# Reading a Nanobody Interface on a Thioredoxin Family Protein, Swap by Swap

The target is a bacterial thioredoxin family protein, and the binder is a nanobody. Residues are numbered sequentially along each chain.

Target sequence: MRKNGFTFLIFLLSILLFTSKGYAGELKWEHSAVSAFFKAMSEKKKIVLFVGRDECGQCRYMRTQVFESEKPAVKNLLKERFVLWFGDVDQDTDWRPVAHGLSEIPLPLICLIDPDSGNVYEDRTTGIQHGPEFYARLLKHASNEKKPGPSSSTGMSQAE

Starting nanobody, the first template: QVQLVESGGGLVQAGGSLRLSCAASGNIGDFYIVGWYRQTPGSQRELVATIALRRGSNAGNTNYVDSVKGRFTISGDNAKNTVYLQMSSLKPEDTAVYYCNLLDFDDERDRLSNYWGQGTQVTVSS

Computed backbone of the complex, before any changes:
Amino acid sequence: MRKNGFTFLIFLLSILLFTSKGYAGELKWEHSAVSAFFKAMSEKKKIVLFVGRDECGQCRYMRTQVFESEKPAVKNLLKERFVLWFGDVDQDTDWRPVAHGLSEIPLPLICLIDPDSGNVYEDRTTGIQHGPEFYARLLKHASNEKKPGPSSSTGMSQAE
Amino acid sequence: QVQLVESGGGLVQAGGSLRLSCAASGNIGDFYIVGWYRQTPGSQRELVATIALRRGSNAGNTNYVDSVKGRFTISGDNAKNTVYLQMSSLKPEDTAVYYCNLLDFDDERDRLSNYWGQGTQVTVSS
């Protein structure tokens, strides 16, 4: 009986299980400021900007233990109420205006952005956040109430 | 301080064309995103198209909502600080007030700033 043949079959089955599982809620990430803002404005959502790289241990923690956690509360809220924007520090520069004024940017940088706001610097962090704290942070931004836009840019009073 | 002024609206027959302009005054950073929106009475403002521009280049990444793809073209002229929306094959359902929005990624002022214009009326007659 060949041990290598049996071990190889188990290994192949493991690979197939990982590749064939239809996990609900794999998150979709925008890879540019343009696509992120376009989608957020179209869908009337706020943006979670995550700045990092693949070879960053804290970035992997955020992805696997917080965003894509088996406890789906964070993932479900992200899918329902936010547009997700990944800024790759090695390939992208269009996230840098959001990081402006930070003397150092320890990875990951995580920003909550309201695309309709004139001030987008109110909620920025560096380093990891554990699931419960990150969930509470998202809830503060997940209000259904939209800020009044300049939809009344006509400037008319009700006197009509 | 950035101010936006839309122009080029008016009355046009279905199938016709118009070119809207969004002229910006003031200091704009090295990277900015201009969006055109439209609004009918009693409805929320609807995004139409975006262009991302860098200082010194008129070429930029463009995006369109499905309802205007192939009919509308957004473009920029950095020398004039102006963005255009060329609208062709106009339909009565394109009737709205059109607004431009500018997101300024301004490194010098340490901010991402958001500006709106006053709007220009487009009316497409049946």
């Amino acid at each position: 009986m060949r041990k290598n043949g049996f071990t190889f079959l188990i290994f192949l089955l493991s690979i197939l299980l990982f590749t064939s599982k239809g996990y609900a809620g794999e998150l979709k990430w925008e890879h540019s400021a343009v696509s992120a803002f376009f989608k957020a404005m179209s869908e009337k959502k706020k943006i979670v900007l995550f700045v990092g790289r693949d070879e960053c241990g804290q970035c992997r923690y955020m992805r696997t233990q917080v965003f894509e956690s088996e406890k789906p509360a964070v993932k479900n809220l992200l899918k329902e109420r936010f547009v997700l924007w990944f800024g790759d520090v090695d390939q992208d520069t269009d996230w840098r205006p959001v990081a402006h004024g930070l003397s150092e940017i320890p990875l990951p940088l995580i920003c909550l952005i309201d695309p309709d706001s004139g001030n987008v610097y109110e909620d920025r962090t560096t380093g990891i956040q554990h699931g419960p704290e990150f969930y509470a942070r998202l809830l503060k931004h997940a209000s259904n109430e939209k800020k009044p836009g300049p939809s009344s840019s006509t400037g008319m009073s009700q006197a009509e | 301080q950035v101010q936006l002024v839309e122009s080029g609206g008016g009355l046009v027959q279905a199938g016709g064309s118009l070119r809207l302009s969004c002229a910006a005054s003031g200091n704009i950073g090295d990277f900015y995103i201009v969006g055109w929106y439209r609004q009918t009475p009693g409805s929320q403002r609807e995004l139409v198209a975006t262009i991302a521009l860098r200082r010194g280049s008129n070429a930029g990444n463009t995006n369109y909502v499905d309802s205007v793809k192939g009919r509308f073209t957004i473009s920029g002229d950095n020398a004039k600080n102006t963005v255009y929306l060329q609208m062709s094959s106009l339909k009565p359902e394109d009737t709205a007030v059109y607004y431009c929005n500018l997101l300024d990624f301004d490194d010098e002022r340490d901010r991402l700033s958001n500006y709106w214009g006053q709007g220009t009326q487009v009316t497409v007659s049946s």

Every structure and outcome here is computed: a structure prediction model's view of the interface decides how each mutant fares, and no assay has measured any of them.

## CDR1 against the A33–V34 helix

Begin with the binder's I33, in CDR1. In the template it rests against A33 and V34, two small oily residues on a target helix. The swap is I33E, which replaces an oily side chain with a negatively charged one. What is the binding consequence for the target?

Prediction: reduced binding, by a large margin. The template stays as it is. The model cannot place E33 reliably, so its new contacts are unknown. The likely reason is that a charged group gains nothing from oily neighbours and pays a price for leaving water.

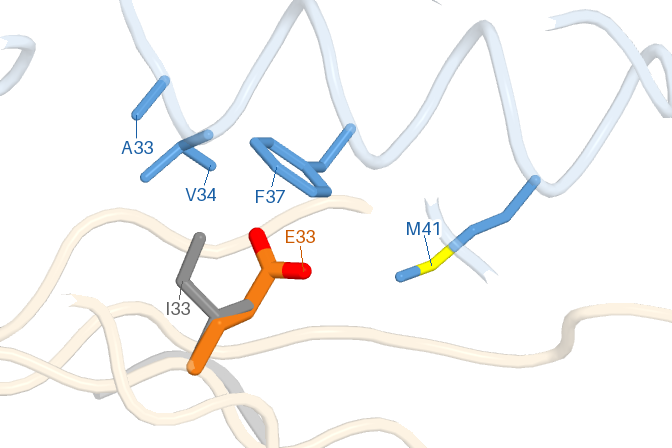
Close-up of I33E, with the old side chain in gray, the new one in orange and the target's A33, V34, F37 and M41 in blue. In every panel, a dashed line is a polar contact in that particular model; the text counts only contacts that most of the models share.

## Into CDR3: positions 105, 114 and 111

The binder's F105, in CDR3, packs against the target's F37 and P97. The swap F105L keeps the side chain oily but removes the aromatic ring. How does predicted affinity change?

Prediction: affinity holds about steady, so the template keeps F105. L105 still meets P97 but no longer F37. Elsewhere, the binder's Q44 picks up the target's P148 while its Y99 lets go of S153. Leucine's own oily character probably covers most of what the ring was providing.

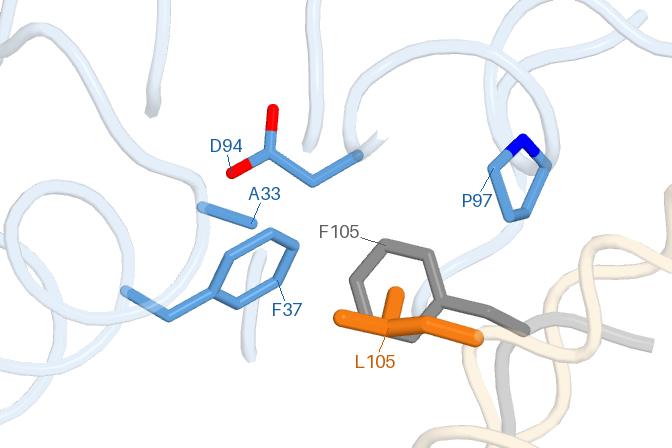
Close-up of F105L, with the target's A33, F37, D94 and P97.

Further along CDR3, the side chain of the binder's N114 hydrogen-bonds to the target's backbone at P115 and D116. N114D changes little in size, but trades a neutral amide for a negative charge. Does this mutant outperform the template?

Prediction: no, it underperforms badly, and N114 remains. No dependable placement emerges for D114. One plausible inference is that a negative charge is poorly suited to a spot beside the target's own acidic D116.

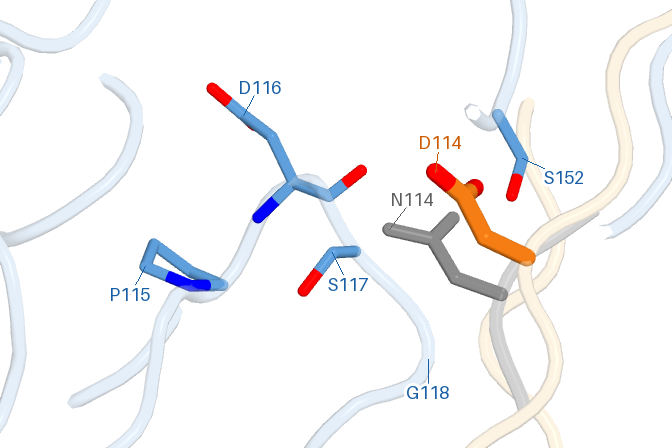
Close-up of N114D, with the target's P115, D116, S117, G118 and S152.

The binder's R111 lies against the target's Y121, and its backbone also hydrogen-bonds to that residue. R111V substitutes a short, oily side chain for a long, charged one. Would you expect it to destabilise the binder–target complex?

Prediction: yes, the complex is likely destabilised, and the template is unchanged. V111 has no reliable modelled position. Valine is probably too short to cover Y121 as arginine does; whether the backbone bond survives cannot be told.

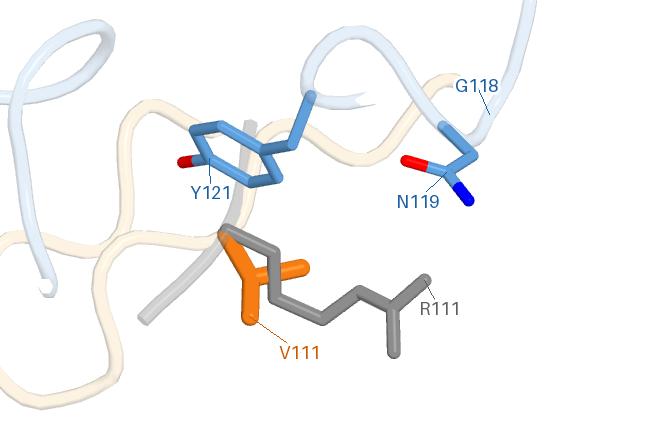
Close-up of R111V, with the target's G118, N119 and Y121.

## CDR1 and CDR3 together: positions 31 and 101

The next mutant carries two swaps, F31H in CDR1 and N101I in CDR3. In the template, the binder's F31 only grazes the target's V34 and D94, and its N101 makes slight contact with M41. What does the pair do to binding?

Prediction: reduced binding, so neither swap is kept. The model is unsure where H31 and I101 sit. With such light contacts at the outset, the interface does not explain the loss, and nothing here shows which swap is responsible.

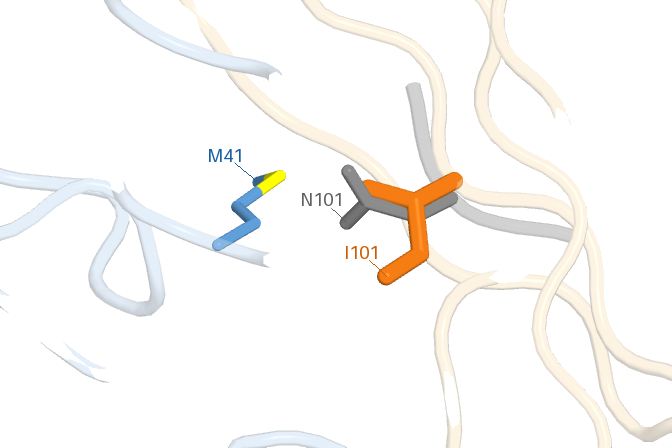
Close-up of N101I, one of the two swaps, with the target's M41.

## Position 112, between F37 and V120

The binder's L112 packs against the target's F37 and V120, while its backbone hydrogen-bonds to Y121. L112M offers another oily side chain, longer and more flexible. How does predicted affinity respond?

Prediction: affinity falls, and L112 stays in the template. M112 cannot be placed with confidence. Since methionine is oily too, greasiness alone seems not to be enough here; shape may matter as well.

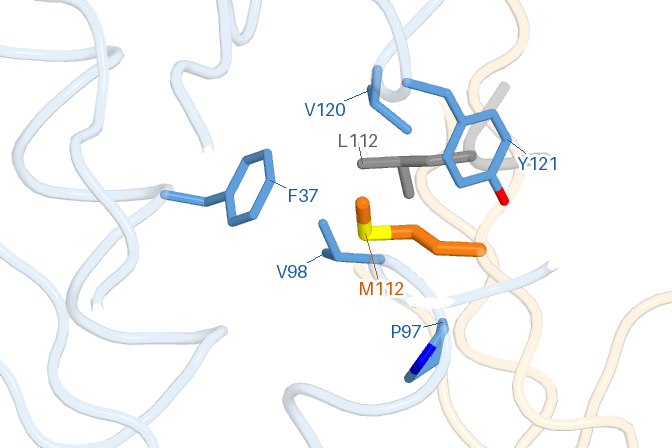
Close-up of L112M, with the target's F37, P97, V98, V120 and Y121.

Now try the same position with a much larger aromatic side chain, L112W. The contacts at stake are the same: F37, V120 and the backbone bond to Y121. Does this mutant outperform the template?

Prediction: no, it underperforms, and leucine is retained. The pose of W112 is again too uncertain to read. Tryptophan's bulk may simply be more than this spot can hold.

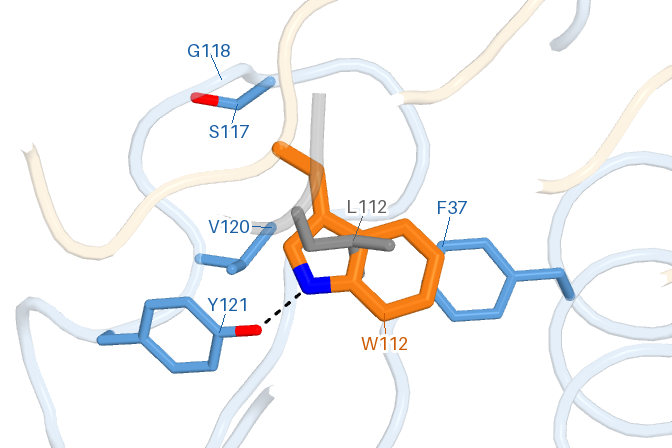
Close-up of L112W, with the target's F37, S117, G118, V120 and Y121.

## Position 101, near M41

Return to the binder's N101, which makes only light contact with the target's M41. This time it changes alone, to a large aromatic residue that also carries a hydroxyl: N101Y. Would you expect the swap to destabilise the complex?

Prediction: no, the complex is likely stabilised. N101Y is carried forward, and the template now has Y101. The new side chain packs on M41 and D116 and hydrogen-bonds to the backbone of P115. The binder settles into a somewhat different pose, in which Y99 loses S153. Tyrosine probably helps by being both broad and polar at its tip.

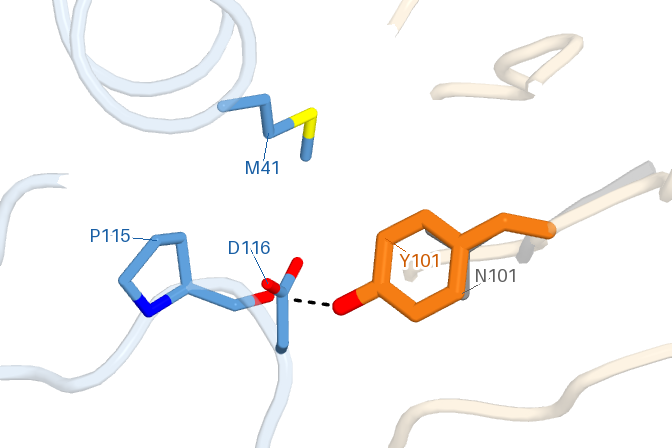
Close-up of N101Y, with the target's M41, P115 and D116.

## The end of CDR3: positions 112 and 114

In the new template, the binder's L112 packs on the target's P97 and V120, with its backbone still bonded to Y121. N114 now only brushes D116, S117 and G118. The next mutant joins L112A + N114R. What is the consequence for binding?

Prediction: reduced binding, and both swaps are dropped. Yet R114 gains a salt bridge with the target's E160 and a hydrogen bond to the backbone of D116. A112 keeps V120 but loses P97, and its backbone now pairs with G118 instead of Y121. The pose shifts too, costing Y37 its contact with M41. Alanine's small size may leave a gap that the new salt bridge does not repay, but the two effects are not separated.

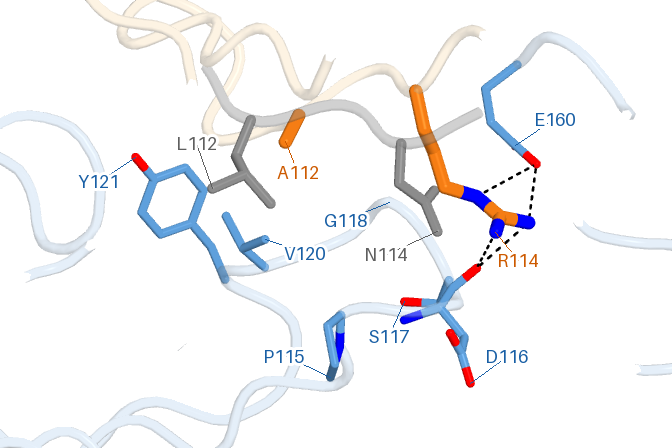
Close-up of N114R + L112A, with the target's P115, D116, S117, G118, V120, Y121 and E160.

Position 114 can also be tested alone. N114I replaces that lightly touching asparagine with an oily, branched side chain. How does predicted affinity change?

Prediction: affinity falls, and N114 stays. On paper the contacts look no poorer: I114 packs on the target's S117, and the binder's L112 regains F37. The contacts therefore do not explain the result, though an oily side chain beside a polar serine is an unpromising match.

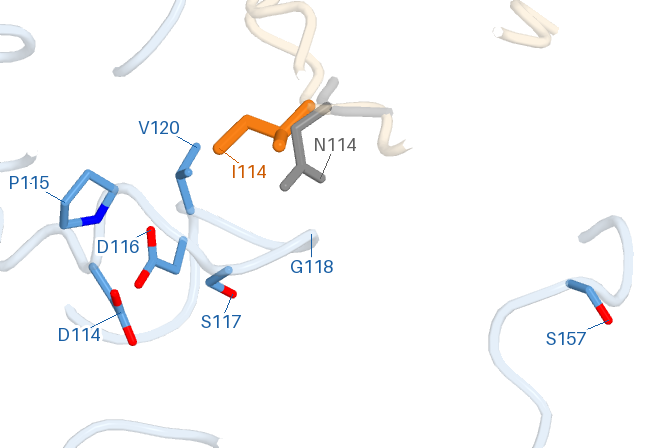
Close-up of N114I, with the target's D114, P115, D116, S117, G118, V120 and S157.

## Position 107, near D94 and P97

The binder's D107, in CDR3, has only a faint contact with the target's P97. D107L removes its negative charge and puts an oily side chain in its place. Does the mutant outperform the template?

Prediction: yes, it outperforms. The template now carries Y101 and L107. L107 packs on the target's D94, and in the shifted pose the binder's I33 reaches F37, F38 and M41. In exchange, L47 gives up F38 and S42, and A52 gives up V34. Removing an acid from the neighbourhood of acidic D94 is a likely part of the benefit.

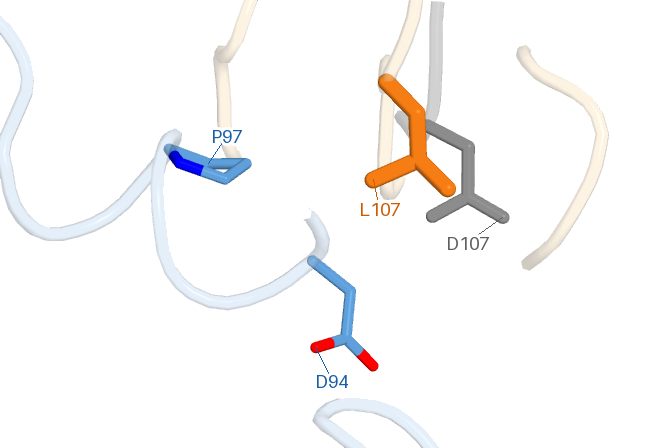
Close-up of D107L, with the target's D94 and P97.

## The end of CDR3 again: positions 112, 114 and 115

The pose has moved, and the side chain of the binder's N114 now hydrogen-bonds to the backbone of the target's S117. Put N114I into this template. Would you expect it to destabilise the complex?

Prediction: yes, the complex is likely destabilised, so asparagine remains. I114 makes only glancing contact with the target's D114, P115, S117 and V120. The binder's I33 also loses F37, F38 and M41, while L47 and A52 recover their earlier contacts. Isoleucine has no polar group to replace the lost hydrogen bond, which probably contributes.

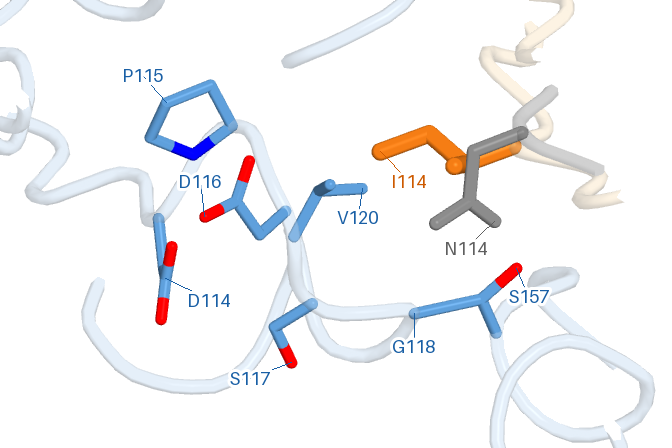
Close-up of N114I in the later template, with the target's D114, P115, D116, S117, G118, V120 and S157.

Next comes another pair, L112R + Y115N. The binder's L112 packs on the target's F37 and V120, and its Y115 on G155. What does this mutant do to binding?

Prediction: reduced binding, by a large margin, and neither swap is kept. Neither new side chain has a trustworthy position. A positive charge set against oily F37 and V120 is a reasonable suspect, but losing Y115's ring could matter too, and the pair cannot be split.

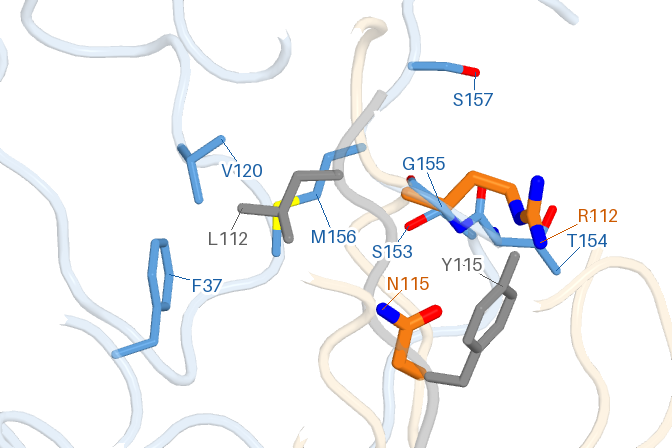
Close-up of L112R + Y115N, with the target's F37, V120, S153, T154, G155, M156 and S157.

## Positions 107 and 110, around W95 and R96

The binder's L107 packs on the target's D94, and its D110 on R96. The next mutant combines L107I, a subtle change of shape, with D110W, which replaces a small acid with a large aromatic. How does predicted affinity change?

Prediction: affinity rises, and both swaps enter the template alongside Y101. I107 now touches T93, D94 and P97. W110 packs on W95, R96, A99 and I105, and its backbone hydrogen-bonds to H100. The pose shifts, bringing the binder's Y37 and R45 onto P148. Tryptophan's broad aromatic surface is a likely contributor, though the share owed to each swap is unknown.

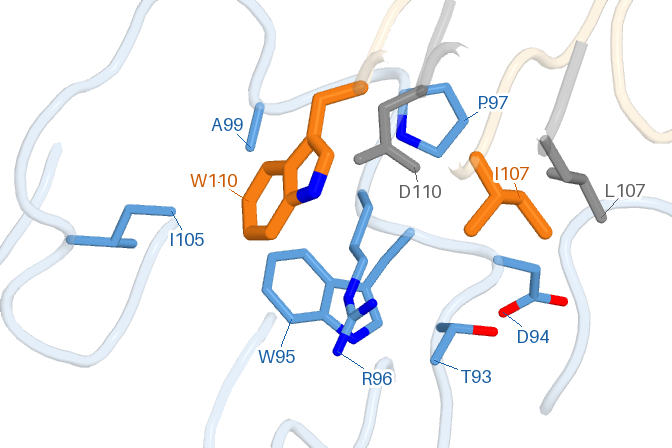
Close-up of D110W + L107I, with the target's T93, D94, W95, R96, P97, A99 and I105.

## Position 112 in the updated template

Here the binder's L112 packs on the target's P97, V120 and Y121, and its backbone bonds with both P97 and Y121. L112F keeps the position oily but adds an aromatic ring. Does it outperform the template?

Prediction: no, it underperforms, and L112 stays. F112 finds A33, F37, W85, P97 and V98, but loses V120, Y121 and the backbone bonds. The binder's Y101 also lets go of P115. The larger ring probably fits only by disturbing what surrounds it.

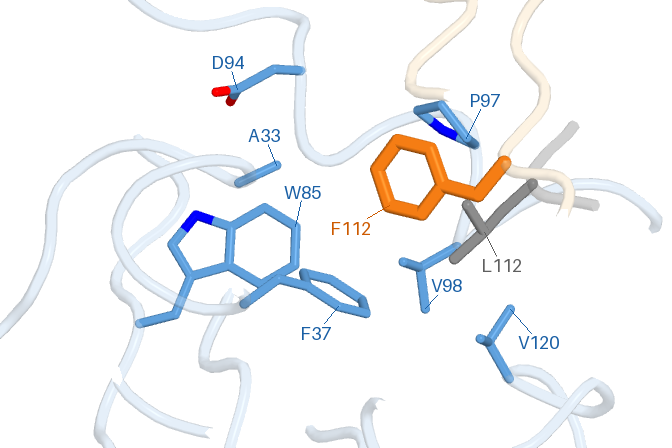
Close-up of L112F, with the target's A33, F37, W85, D94, P97, V98 and V120.

## The whole interface

The best design overall is therefore the template carrying N101Y, D107I (reached by way of leucine) and D110W. It is predicted to be far better than the starting nanobody.

Final nanobody: QVQLVESGGGLVQAGGSLRLSCAASGNIGDFYIVGWYRQTPGSQRELVATIALRRGSNAGNTNYVDSVKGRFTISGDNAKNTVYLQMSSLKPEDTAVYYCYLLDFDIERWRLSNYWGQGTQVTVSS

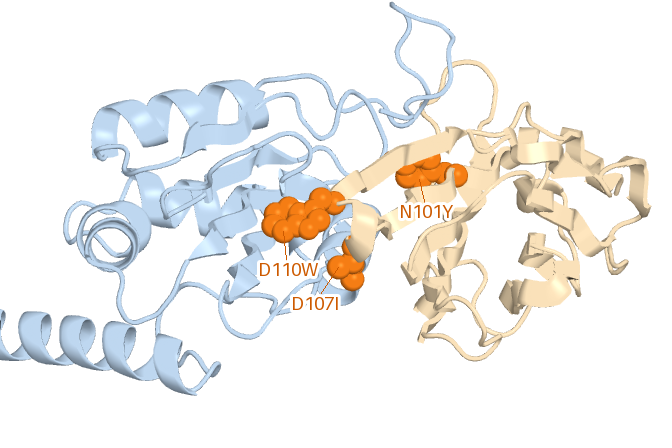
The whole final complex, with the target in pale blue, the binder in pale orange and the side chains that differ from the start as orange spheres.

## What this target wants from a binder

The predictions favor an oily core facing the target's A33, V34, F37, F38 and P97. Binder position 33 should stay oily, since glutamate there is strongly disfavored. Position 105 accepts phenylalanine or leucine about equally, at least in the starting design. Position 112 is the most exacting: leucine is preferred over methionine, tryptophan and phenylalanine, while alanine and arginine also lose, though each was tried with a second swap.

Around that core, the predictions favor tyrosine at 101, where it can reach M41, P115 and D116. They favor an oily residue over aspartate at 107, near D94. Tryptophan at 110, over W95 and R96, looks promising, but it arrived together with isoleucine at 107. Arginine is preferred to valine at 111, beside Y121. Asparagine is the safest choice at 114: aspartate and isoleucine both lose there, and arginine was tried only alongside L112A. Positions 31 and 115 remain open, having changed only in pairs.

What to avoid, on these predictions, is a charge placed against the oily helix, an acid near D94 or D116, and any resizing of the leucine at 112.